The target is TusB, a subunit of a sulfurtransferase complex from Halobacteria. The site spans a helical stretch near its C-terminus, the strands beside it and the surrounding loops. The binder is an antibody Fv, with a heavy and a light chain.

Target sequence: MLYLIDEPMADIGLRTAAGDPEAVVVLLQDGVYLTPEIDADLYAVEKDVAVRGVDLPTEIESVSYDAVVELIVENEVKNFA

Starting design: VH: EVQLVQSGAEVKKPGESLKISCKGSGYTSTGLYVHWVRQAPGQRLEWMGSINRHSGVPAYNQKFKDRFVFSLDTSVSTAYLQISSLKAEDTAVYYCARYVSFRRYYWGQGTTVTVSS VL: DIQMTQSPSSVSASVGDRVTITCSASQGSYDNLNWYQQKPGKAPKLLIYHASKLKSGVPSRFSGSGSGTDFTLTISSLQPEDFATYYCQYRILLPATFGGGTKLEIK

Structure prediction before any mutation:
Amino acid sequence: MLYLIDEPMADIGLRTAAGDPEAVVVLLQDGVYLTPEIDADLYAVEKDVAVRGVDLPTEIESVSYDAVVELIVENEVKNFA
Amino acid sequence: EVQLVQSGAEVKKPGESLKISCKGSGYTSTGLYVHWVRQAPGQRLEWMGSINRHSGVPAYNQKFKDRFVFSLDTSVSTAYLQISSLKAEDTAVYYCARYVSFRRYYWGQGTTVTVSS
Amino acid sequence: DIQMTQSPSSVSASVGDRVTITCSASQGSYDNLNWYQQKPGKAPKLLIYHASKLKSGVPSRFSGSGSGTDFTLTISSLQPEDFATYYCQYRILLPATFGGGTKLEIK
């Protein structure tokens, strides 16, 4: 399951993703400030990271919006943005 | 570890049919599509199309919309490629693949199909 | 449909050599280009995604570059295990398009 996470809905979104052993999480907008401690593939939108000056931990890979579209096409999506 | 395990090699005559299976093992509940890719001897990889694992709706590359049918049996986590009215040009290795994330790319081992008289 | 032109079709090189393989798309503005290594009788193995991002576990001698329509795969110091056919794949939604391949042979 692909989880799109912005800060306002992050609590519900990340709790839902934590229950999914095959979760793929994309942090976007203010969601890029978060450092989720869940067992998932974690991504953050590079434009949102750069604009906010965020230093990503090594567990979170920076990706373009084009890469996010590629994930969206390949997965069932739950939107918490 | 997640694996895609395909059925064994097939030797067929023109006009016959075959059905290749692709079974997911490990934890494979994510990823919406199973993709099918063909590689004829000495040729490039060709994307044949995909099937939505949730809806069961296939999408075919225009080149492969005839004689090729994608299907699912979700009760056993298995996708199928059926080829009818086999031709010698169908001789190839057929792969299934799943693209879940940039870190979780899965390919089956391939199924060699030989069509000869 | 986007067509991929991959060159050279084959290359012969020695261990330790620097090898460069190119791939050109007939059109495009996205960097959704993957590089695969395929050994005989094996499924393709992803090396590089999004033109330049190295997949985990792939040796650092492999690198990718380019954007738009023109892309390169470089092996900085060829090793014996790098004998394979290399394919680019340009992926904009569907259909995904593969290059014709480059067979890398050791002298």
């Amino acid at each position: 399951m692909l989880y799109l996470i912005d800060e306002p809905m992050a609590d519900i979104g990340l709790r839902t993703a934590a229950g999914d052993p095959e979760a793929v999480v994309v942090l976007l907008q203010d969601g890029v400030y978060l450092t989720p401690e869940i067992d998932a593939d974690l991504y953050a939108v590079e434009k949102d990271v750069a604009v906010r000056g965020v230093d990503l931990p090594t567990e979170i890979e920076s990706v373009s919006y084009d890469a996010v579209v590629e994930l969206i096409v390949e997965n069932e999506v739950k939107n918490f943005a | 570890e997640v694996q895609l395990v395909q059925s064994g090699a097939e030797v067929k005559k023109p006009g016959e049919s075959l059905k290749i299976s692709c079974k997911g093992s490990g934890y494979t509940s994510t990823g919406l599509y199973v993709h099918w890719v063909r590689q004829a001897p000495g040729q490039r990889l060709e994307w044949m199309g995909s099937i939505n694992r949730h809806s069961g709706v296939p999408a075919y590359n225009q080149k492969f919309k005839d004689r090729f049918v994608f299907s699912l049996d979700t009760s056993v986590s298995t996708a199928y490629l059926q080829i009818s009215s086999l031709k010698a040009e169908d001789t190839a290795v057929y792969y299934c693949a799943r693209y879940v994330s940039f870190r979780r790319y899965y390919w089956g081992q391939g199924t060699t199909v030989t069509v000869s008289s | 449909d986007i067509q991929m032109t991959q060159s050279p079709s084959s290359v012969s090189a020695s261990v330790g050599d620097r090898v460069t393989i190119t791939c050109s798309a007939s059109q495009g503005s996205y960097d959704n280009l993957n590089w695969y290594q395929q050994k005989p009788g094996k499924a393709p193995k992803l090396l590089i995604y999004h033109a330049s991002k190295l997949k985990s576990g792939v040796p650092s001698r492999f690198s990718g570059s380019g954007s738009g329509t023109d892309f390169t795969l470089t092996i900085s110091s060829l090793q014996p295990e790098d004998f394979a056919t290399y394919y680019c794949q340009y992926r904009i939604l569907l259909p995904a398009t593969f290059g014709g391949g480059t067979k890398l042979e050791i002298k």

Numbering runs sequentially along each chain rather than by an antibody scheme. Binder residues are marked heavy or light, and unmarked residues belong to the target. Every structure and every change in binding here is computed, and none is measured.

The helical part of the site carries D66, A67, E70, L71, V73 and E74. The strands contribute V24, D41, Y43, E61 and V63, and the loops add P21, E22, N75 and E76. The starting design, our first running best, reaches this surface mainly through CDR-H1, CDR-H3 and the light-chain loops.

The first candidate is light P95I, replacing a CDR-L3 proline that makes no lasting contact with the target. Per the model, binding moves upward, and the mutation is kept. The isoleucine does not engage the target either, but its surroundings shift. The backbone of light L93 gains a hydrogen bond to E70 and heavy R103 gains a salt bridge to D41, while light R91 loses its bridge to E70. Removing proline's ring may let the loop settle differently.

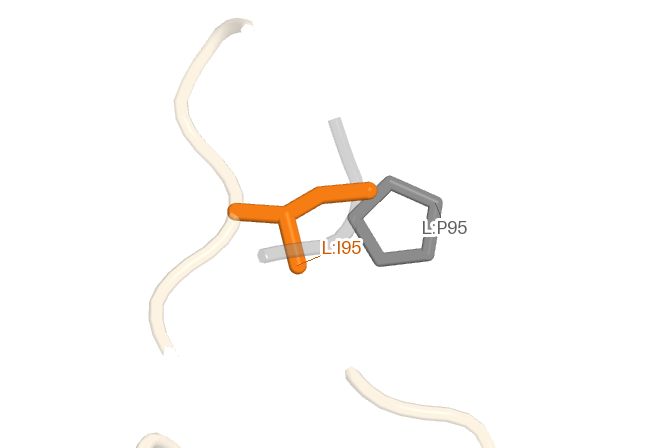
Light P95I, with no target residue near enough to draw; in the close-ups the old side chain is gray, the new one orange and the target blue. The close-ups each come from a single predicted structure, whose polar contacts are dashed; some don't hold up in repeat predictions, and the text doesn't count them.

Next comes heavy G31R + heavy Y99T + light L94I. The glycine grazes E74 and N75, the tyrosine rests against E74, and the leucine lies on V73 and E74. This candidate vs. the running best: far weaker in the prediction. The model cannot place it reliably, so there are no new contacts to read. Crowding where the glycine was, or lost packing around E74, could each be responsible.

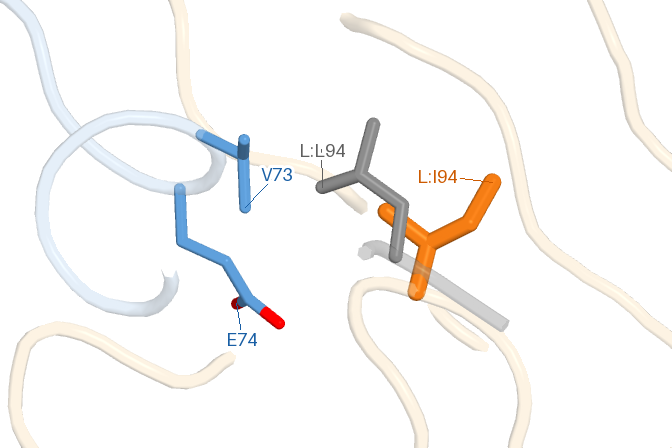
Light L94I beside the target's V73 and E74.

Heavy R104G + light N32R removes one arginine and adds another. Heavy R104, in CDR-H3, forms a salt bridge with D41 and hydrogen bonds to the backbone of E22 and A23, while light N32 only brushes E70. Were the binder to take on this pair, the predicted result would be a large loss of binding. No dependable pose emerges. Glycine can replace none of the arginine's side-chain bonds, making it the likelier cause, though the other mutation may contribute.

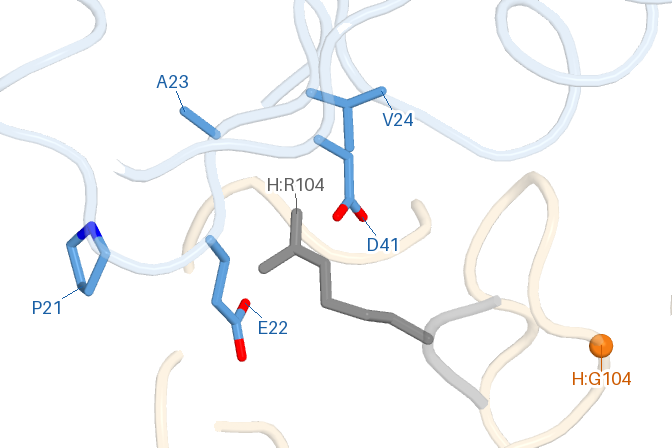
Heavy R104G laid onto the earlier design's pose, near P21, E22, A23, V24 and D41.

In heavy Y27L + heavy H54Y + heavy S101F, the tyrosine starts against P21 and the histidine at the fringe of E76. The serine sits on V24 and hydrogen bonds to D41. Modelled binding falls steeply relative to the running best, and the complex has no trustworthy arrangement. One plausible reason is that phenylalanine gives up the serine's hydrogen bond while forcing a large ring into a small space.

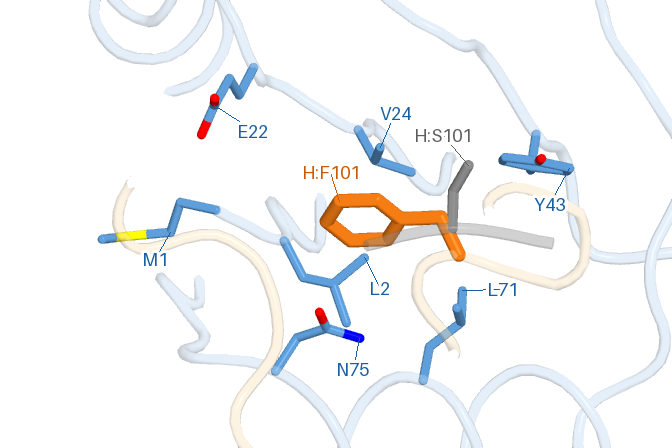
Heavy S101F among target residues including E22, V24, Y43, L71 and N75.

Heavy T30S + heavy R103Y changes a threonine that hydrogen bonds to E22 and an arginine that bridges D41 and E61. Against the running best, the prediction is much weaker, again without a settled pose. Serine keeps a hydroxyl, whereas tyrosine takes away the positive charge between those acids, so suspicion falls mainly on the latter.

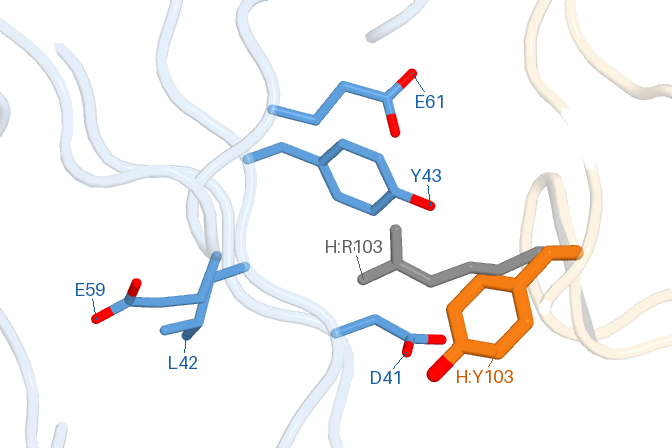
Heavy R103Y laid onto the earlier design's pose, near D41, Y43, E59 and E61.

The following candidate is heavy F102L + heavy R104N + light L93I. The phenylalanine nestles among Y43, A67, E70 and L71, the arginine holds D41 and the nearby backbone, and the leucine's backbone bonds to E70. Taking these on would bring a severe predicted loss, and the model finds no convincing way to dock the result. Leucine may underfill the space between strand and helix, and asparagine lacks arginine's reach and charge, but their effects cannot be separated.

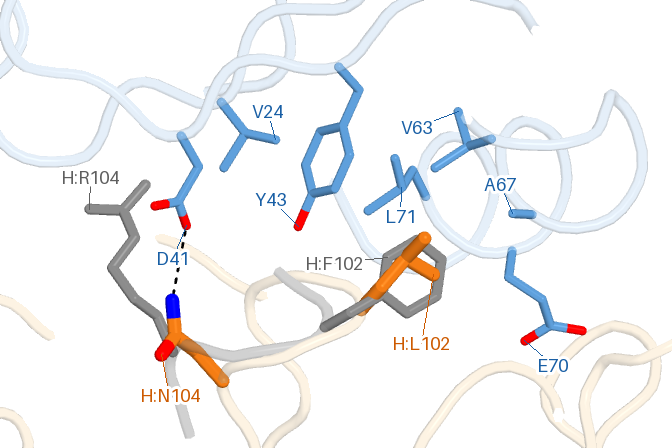
Heavy F102L and heavy R104N, with D41, Y43, A67, E70 and L71 among the target residues drawn.

Heavy Y106N + light Y30E replaces two tyrosines. The heavy one skims E22, while the light one covers D66, A67 and E70 and hydrogen bonds to E70. Per the model, binding moves neither clearly up nor down, so the running best stays. The asparagine is out of steady contact, and the glutamate puts a negative charge near D66. That looks unfavorable, but a new hydrogen bond from heavy H54 to E76 may offset it, or this edge of the site may simply be forgiving.

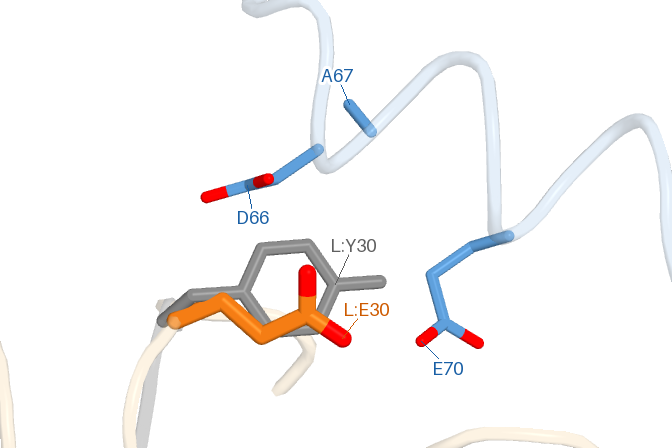
Light Y30E next to D66, A67 and E70.

Heavy R53P + heavy R103K alters a CDR-H2 arginine that stays clear of the target, along with the arginine bridging D41 and E61. This pair vs. the running best: stronger, as computed, and both mutations carry forward. The lysine keeps the salt bridge to E61 and leans against D41. The proline makes no regular contact, but CDR-H1 trades a backbone bond to E74 for one to E76, and heavy V100 now meets E22. Lysine seems to supply the charge that tyrosine could not, although the gain could equally come from proline stiffening its loop.

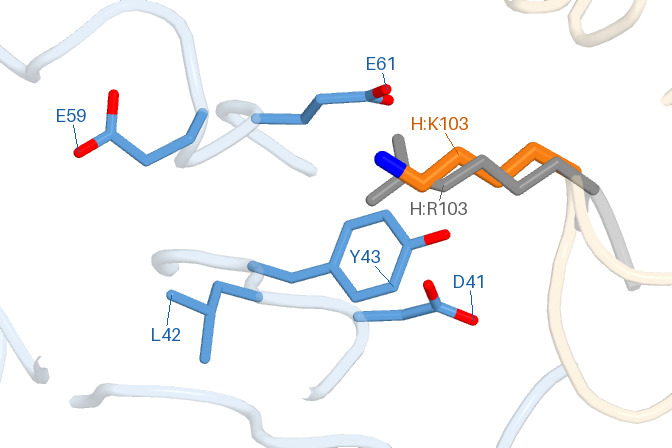
Heavy R103K near D41, Y43, E59 and E61.

With heavy S55T + light L94G, the serine starts away from the interface and the leucine against V73 and E74. Were the binder to adopt both, the expected result would be better binding, and this becomes the running best. The threonine remains off the target, and the glycine only grazes the helix. Heavy H54 and heavy R104 settle against E76 and D41 respectively, while the recent backbone bond to E76 and some other packing disappear. The contacts do not readily explain the gain, though glycine may give CDR-L3 useful room or flexibility.

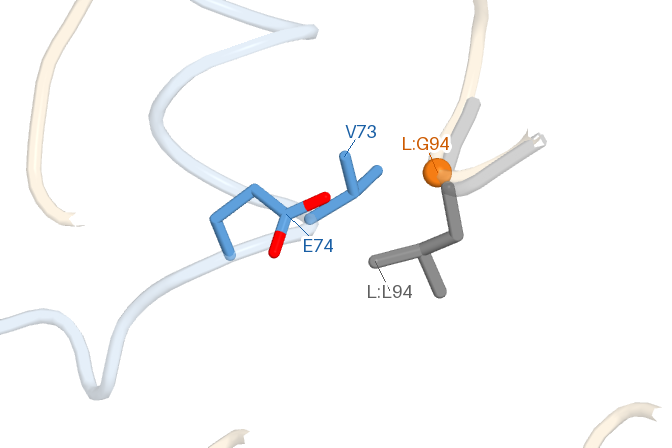
Light L94G beside V73 and E74.

Light N32T + light R91E + light I92Y changes the residues facing the helix. The asparagine and isoleucine touch E70 lightly, and the arginine forms a salt bridge with E74. Computed binding moves sharply downward. Threonine and tyrosine remain marginal contacts, but the glutamate now sits close to the like-charged E74. Turning attraction into repulsion is the most likely cause, and a new bridge from light K53 to E61 does not make up the loss.

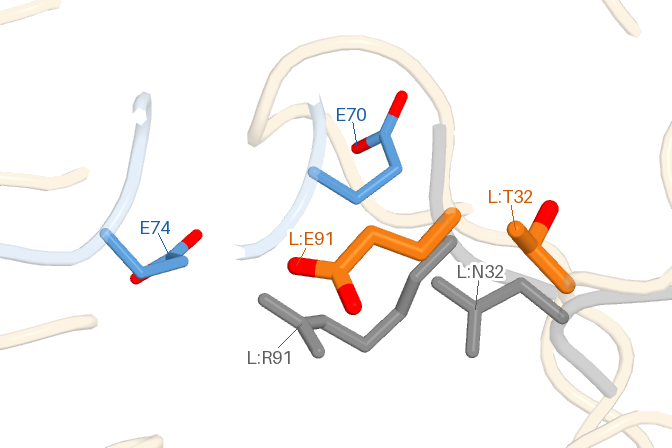
Light R91E and light N32T facing E70 and E74.

Next is light S29D + light H50M + light K53R. The serine has no stable contact, and the other two, both in CDR-L2, sit by E61: the histidine hydrogen bonds to it and the lysine just reaches it. Compared with the running best, the prediction is stronger, so all three are kept. The methionine lies against V63, and the arginine forms a salt bridge with E61 and a hydrogen bond to the backbone of S62. The aspartate stays off the target. The CDR-L2 pair plausibly suits this strand by matching a nonpolar side chain to the valine and a positive one to the glutamate.

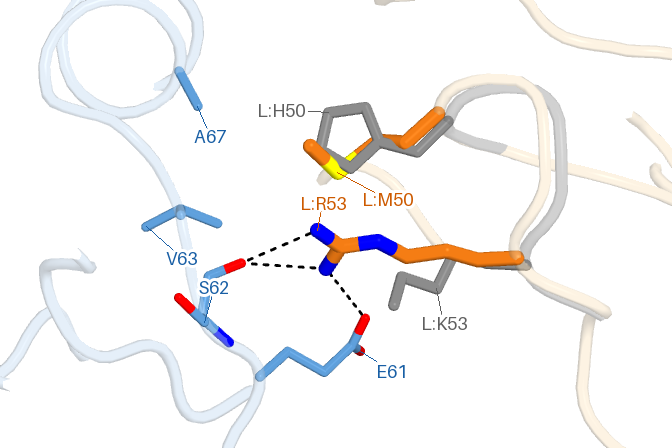
Light K53R and light H50M alongside E61, S62, V63 and A67.

Light L93I + light G94Q returns to CDR-L3, where the leucine's backbone bonds to E70 and the glycine skirts E70, V73 and E74. Adopting these would cause a large drop in modelled binding. The backbone bond survives, the glutamine makes only glancing contact, and heavy V100 loses touch with E22. These small shifts hardly account for the drop. Isoleucine's branching or the loss of glycine's flexibility may strain the loop.

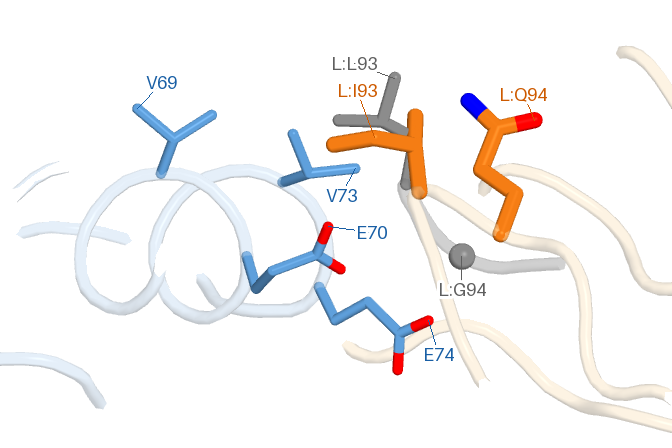
Light L93I and light G94Q near V69, E70, V73 and E74.

Heavy H35R stands alone, replacing a histidine that hydrogen bonds to E74. Per the model, binding moves downward. The arginine does form a salt bridge with E74, but heavy Y33 comes away from V73. The longer side chain probably disturbs its neighbors, and E74 already has a positive partner in light R91. An extra salt bridge need not pay for a poorer fit.

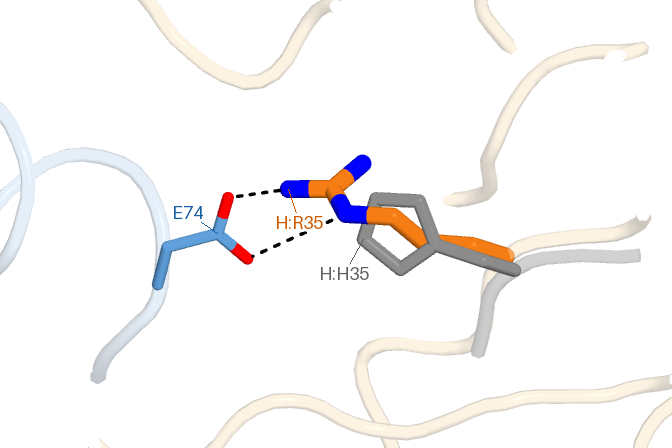
Heavy H35R next to E74.

Heavy Y99H + light N32K changes two peripheral contacts, the tyrosine now only brushing E74 and the asparagine E70. This candidate vs. the running best: predicted weaker. The histidine is just as peripheral, the lysine rests on E70 without forming a salt bridge, and light D31 gains a hydrogen bond to S64. The contacts leave the decline unexplained.

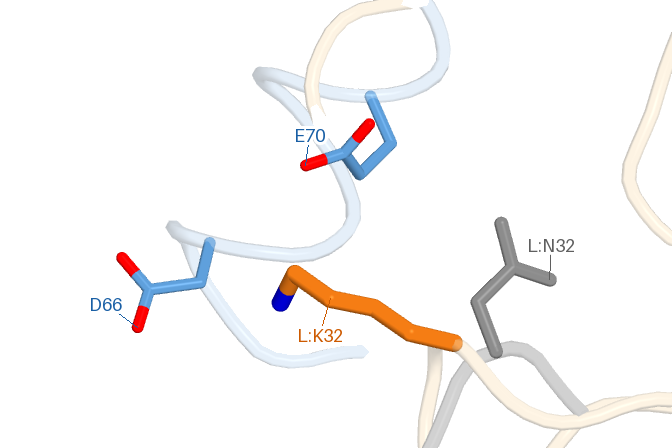
Light N32K near D66 and E70.

Heavy K103R + light R53K + light R91H swaps three basic residues. The first two form salt bridges with E61, and the third with E74. Were the binder to take on all three, the computed result would be a major loss. Heavy R103 bridges to D41 instead, light K53 keeps only the backbone bond to S62, and light H91 offers E74 just a hydrogen bond. Contacts with P21, E22 and V73 also slip. Leaving both E61 and E74 without their salt bridges is the probable cost of these conservative-looking swaps.

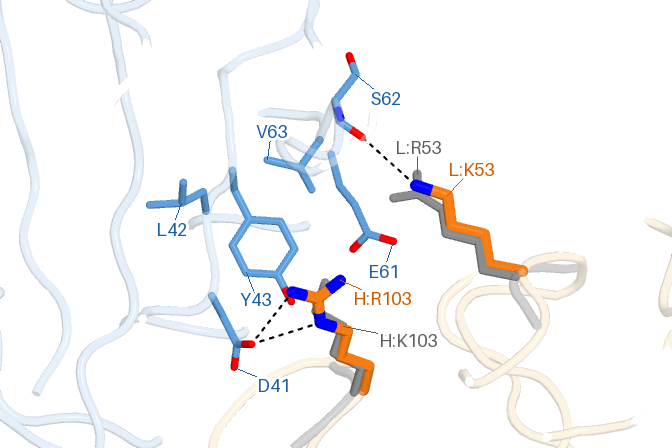
Heavy K103R and light R53K near D41, Y43, E61, S62 and V63.

Heavy V100F + light G94I enlarges two residues. The valine touches E22 and bonds through its backbone to N75, and the glycine sits lightly by the helix. Modelled binding moves far downward. The phenylalanine keeps the valine's contacts and the isoleucine presses against V73 and E74, but heavy R98 loses a salt bridge to E22 and heavy R104 loses a bond to the backbone of P21. The added bulk may displace these polar contacts.

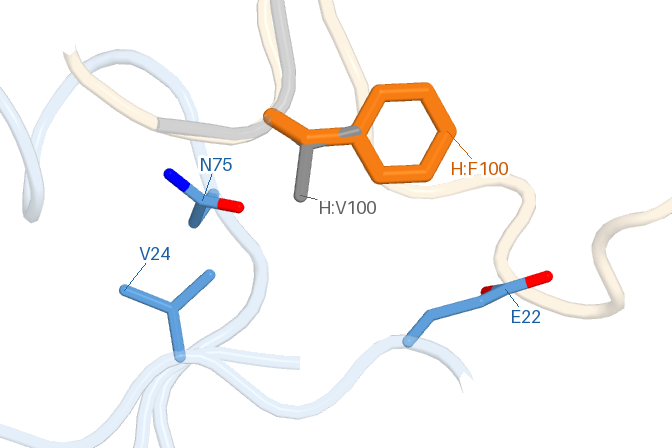
Heavy V100F near E22, V24 and N75.

The best design overall is the one produced by light S29D + light H50M + light K53R. It also carries heavy R53P, heavy S55T, heavy R103K, light L94G and light P95I. It is predicted to bind far better than the start, and the model is confident in its interface.

Final design: VH: EVQLVQSGAEVKKPGESLKISCKGSGYTSTGLYVHWVRQAPGQRLEWMGSINPHTGVPAYNQKFKDRFVFSLDTSVSTAYLQISSLKAEDTAVYYCARYVSFKRYYWGQGTTVTVSS VL: DIQMTQSPSSVSASVGDRVTITCSASQGDYDNLNWYQQKPGKAPKLLIYMASRLKSGVPSRFSGSGSGTDFTLTISSLQPEDFATYYCQYRILGIATFGGGTKLEIK

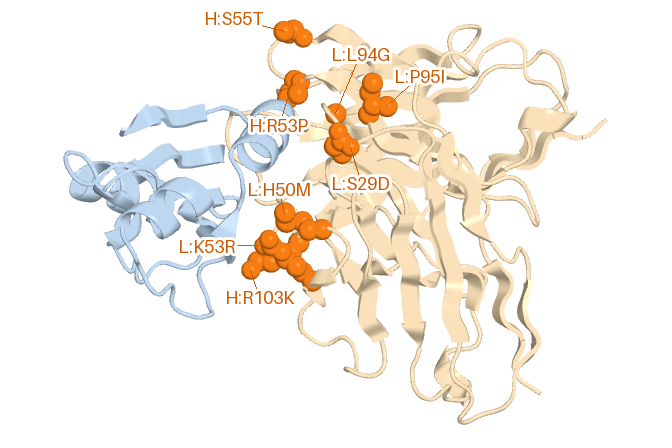
The whole final complex, with the target pale blue, the binder pale orange and side chains that differ from the start as orange spheres.

The predictions favor a binder that meets this target's acids with well-placed positive charges: heavy R104 at D41, heavy K103 and light R53 at E61, light R91 at E74, and heavy R98 at E22. Compact polar residues complete the network, with heavy H35 bonding to E74 and heavy S101 to D41. Between the charges, the favored design puts an aromatic ring, heavy F102, against Y43, A67 and L71, and a flexible nonpolar chain, light M50, against V63. In CDR-L3 it has glycine at light 94 and isoleucine in place of proline at light 95.

Most of these preferences are inferred from combined mutations, as are most of the warnings. The predictions argue against stripping charge from heavy 103, heavy 104 or light 91, placing an acid opposite E74, and adding bulk at heavy 100, heavy 101 or light 94. They also discourage adding positive charge indiscriminately: at heavy 35, the smaller histidine is favored over an arginine that makes a salt bridge.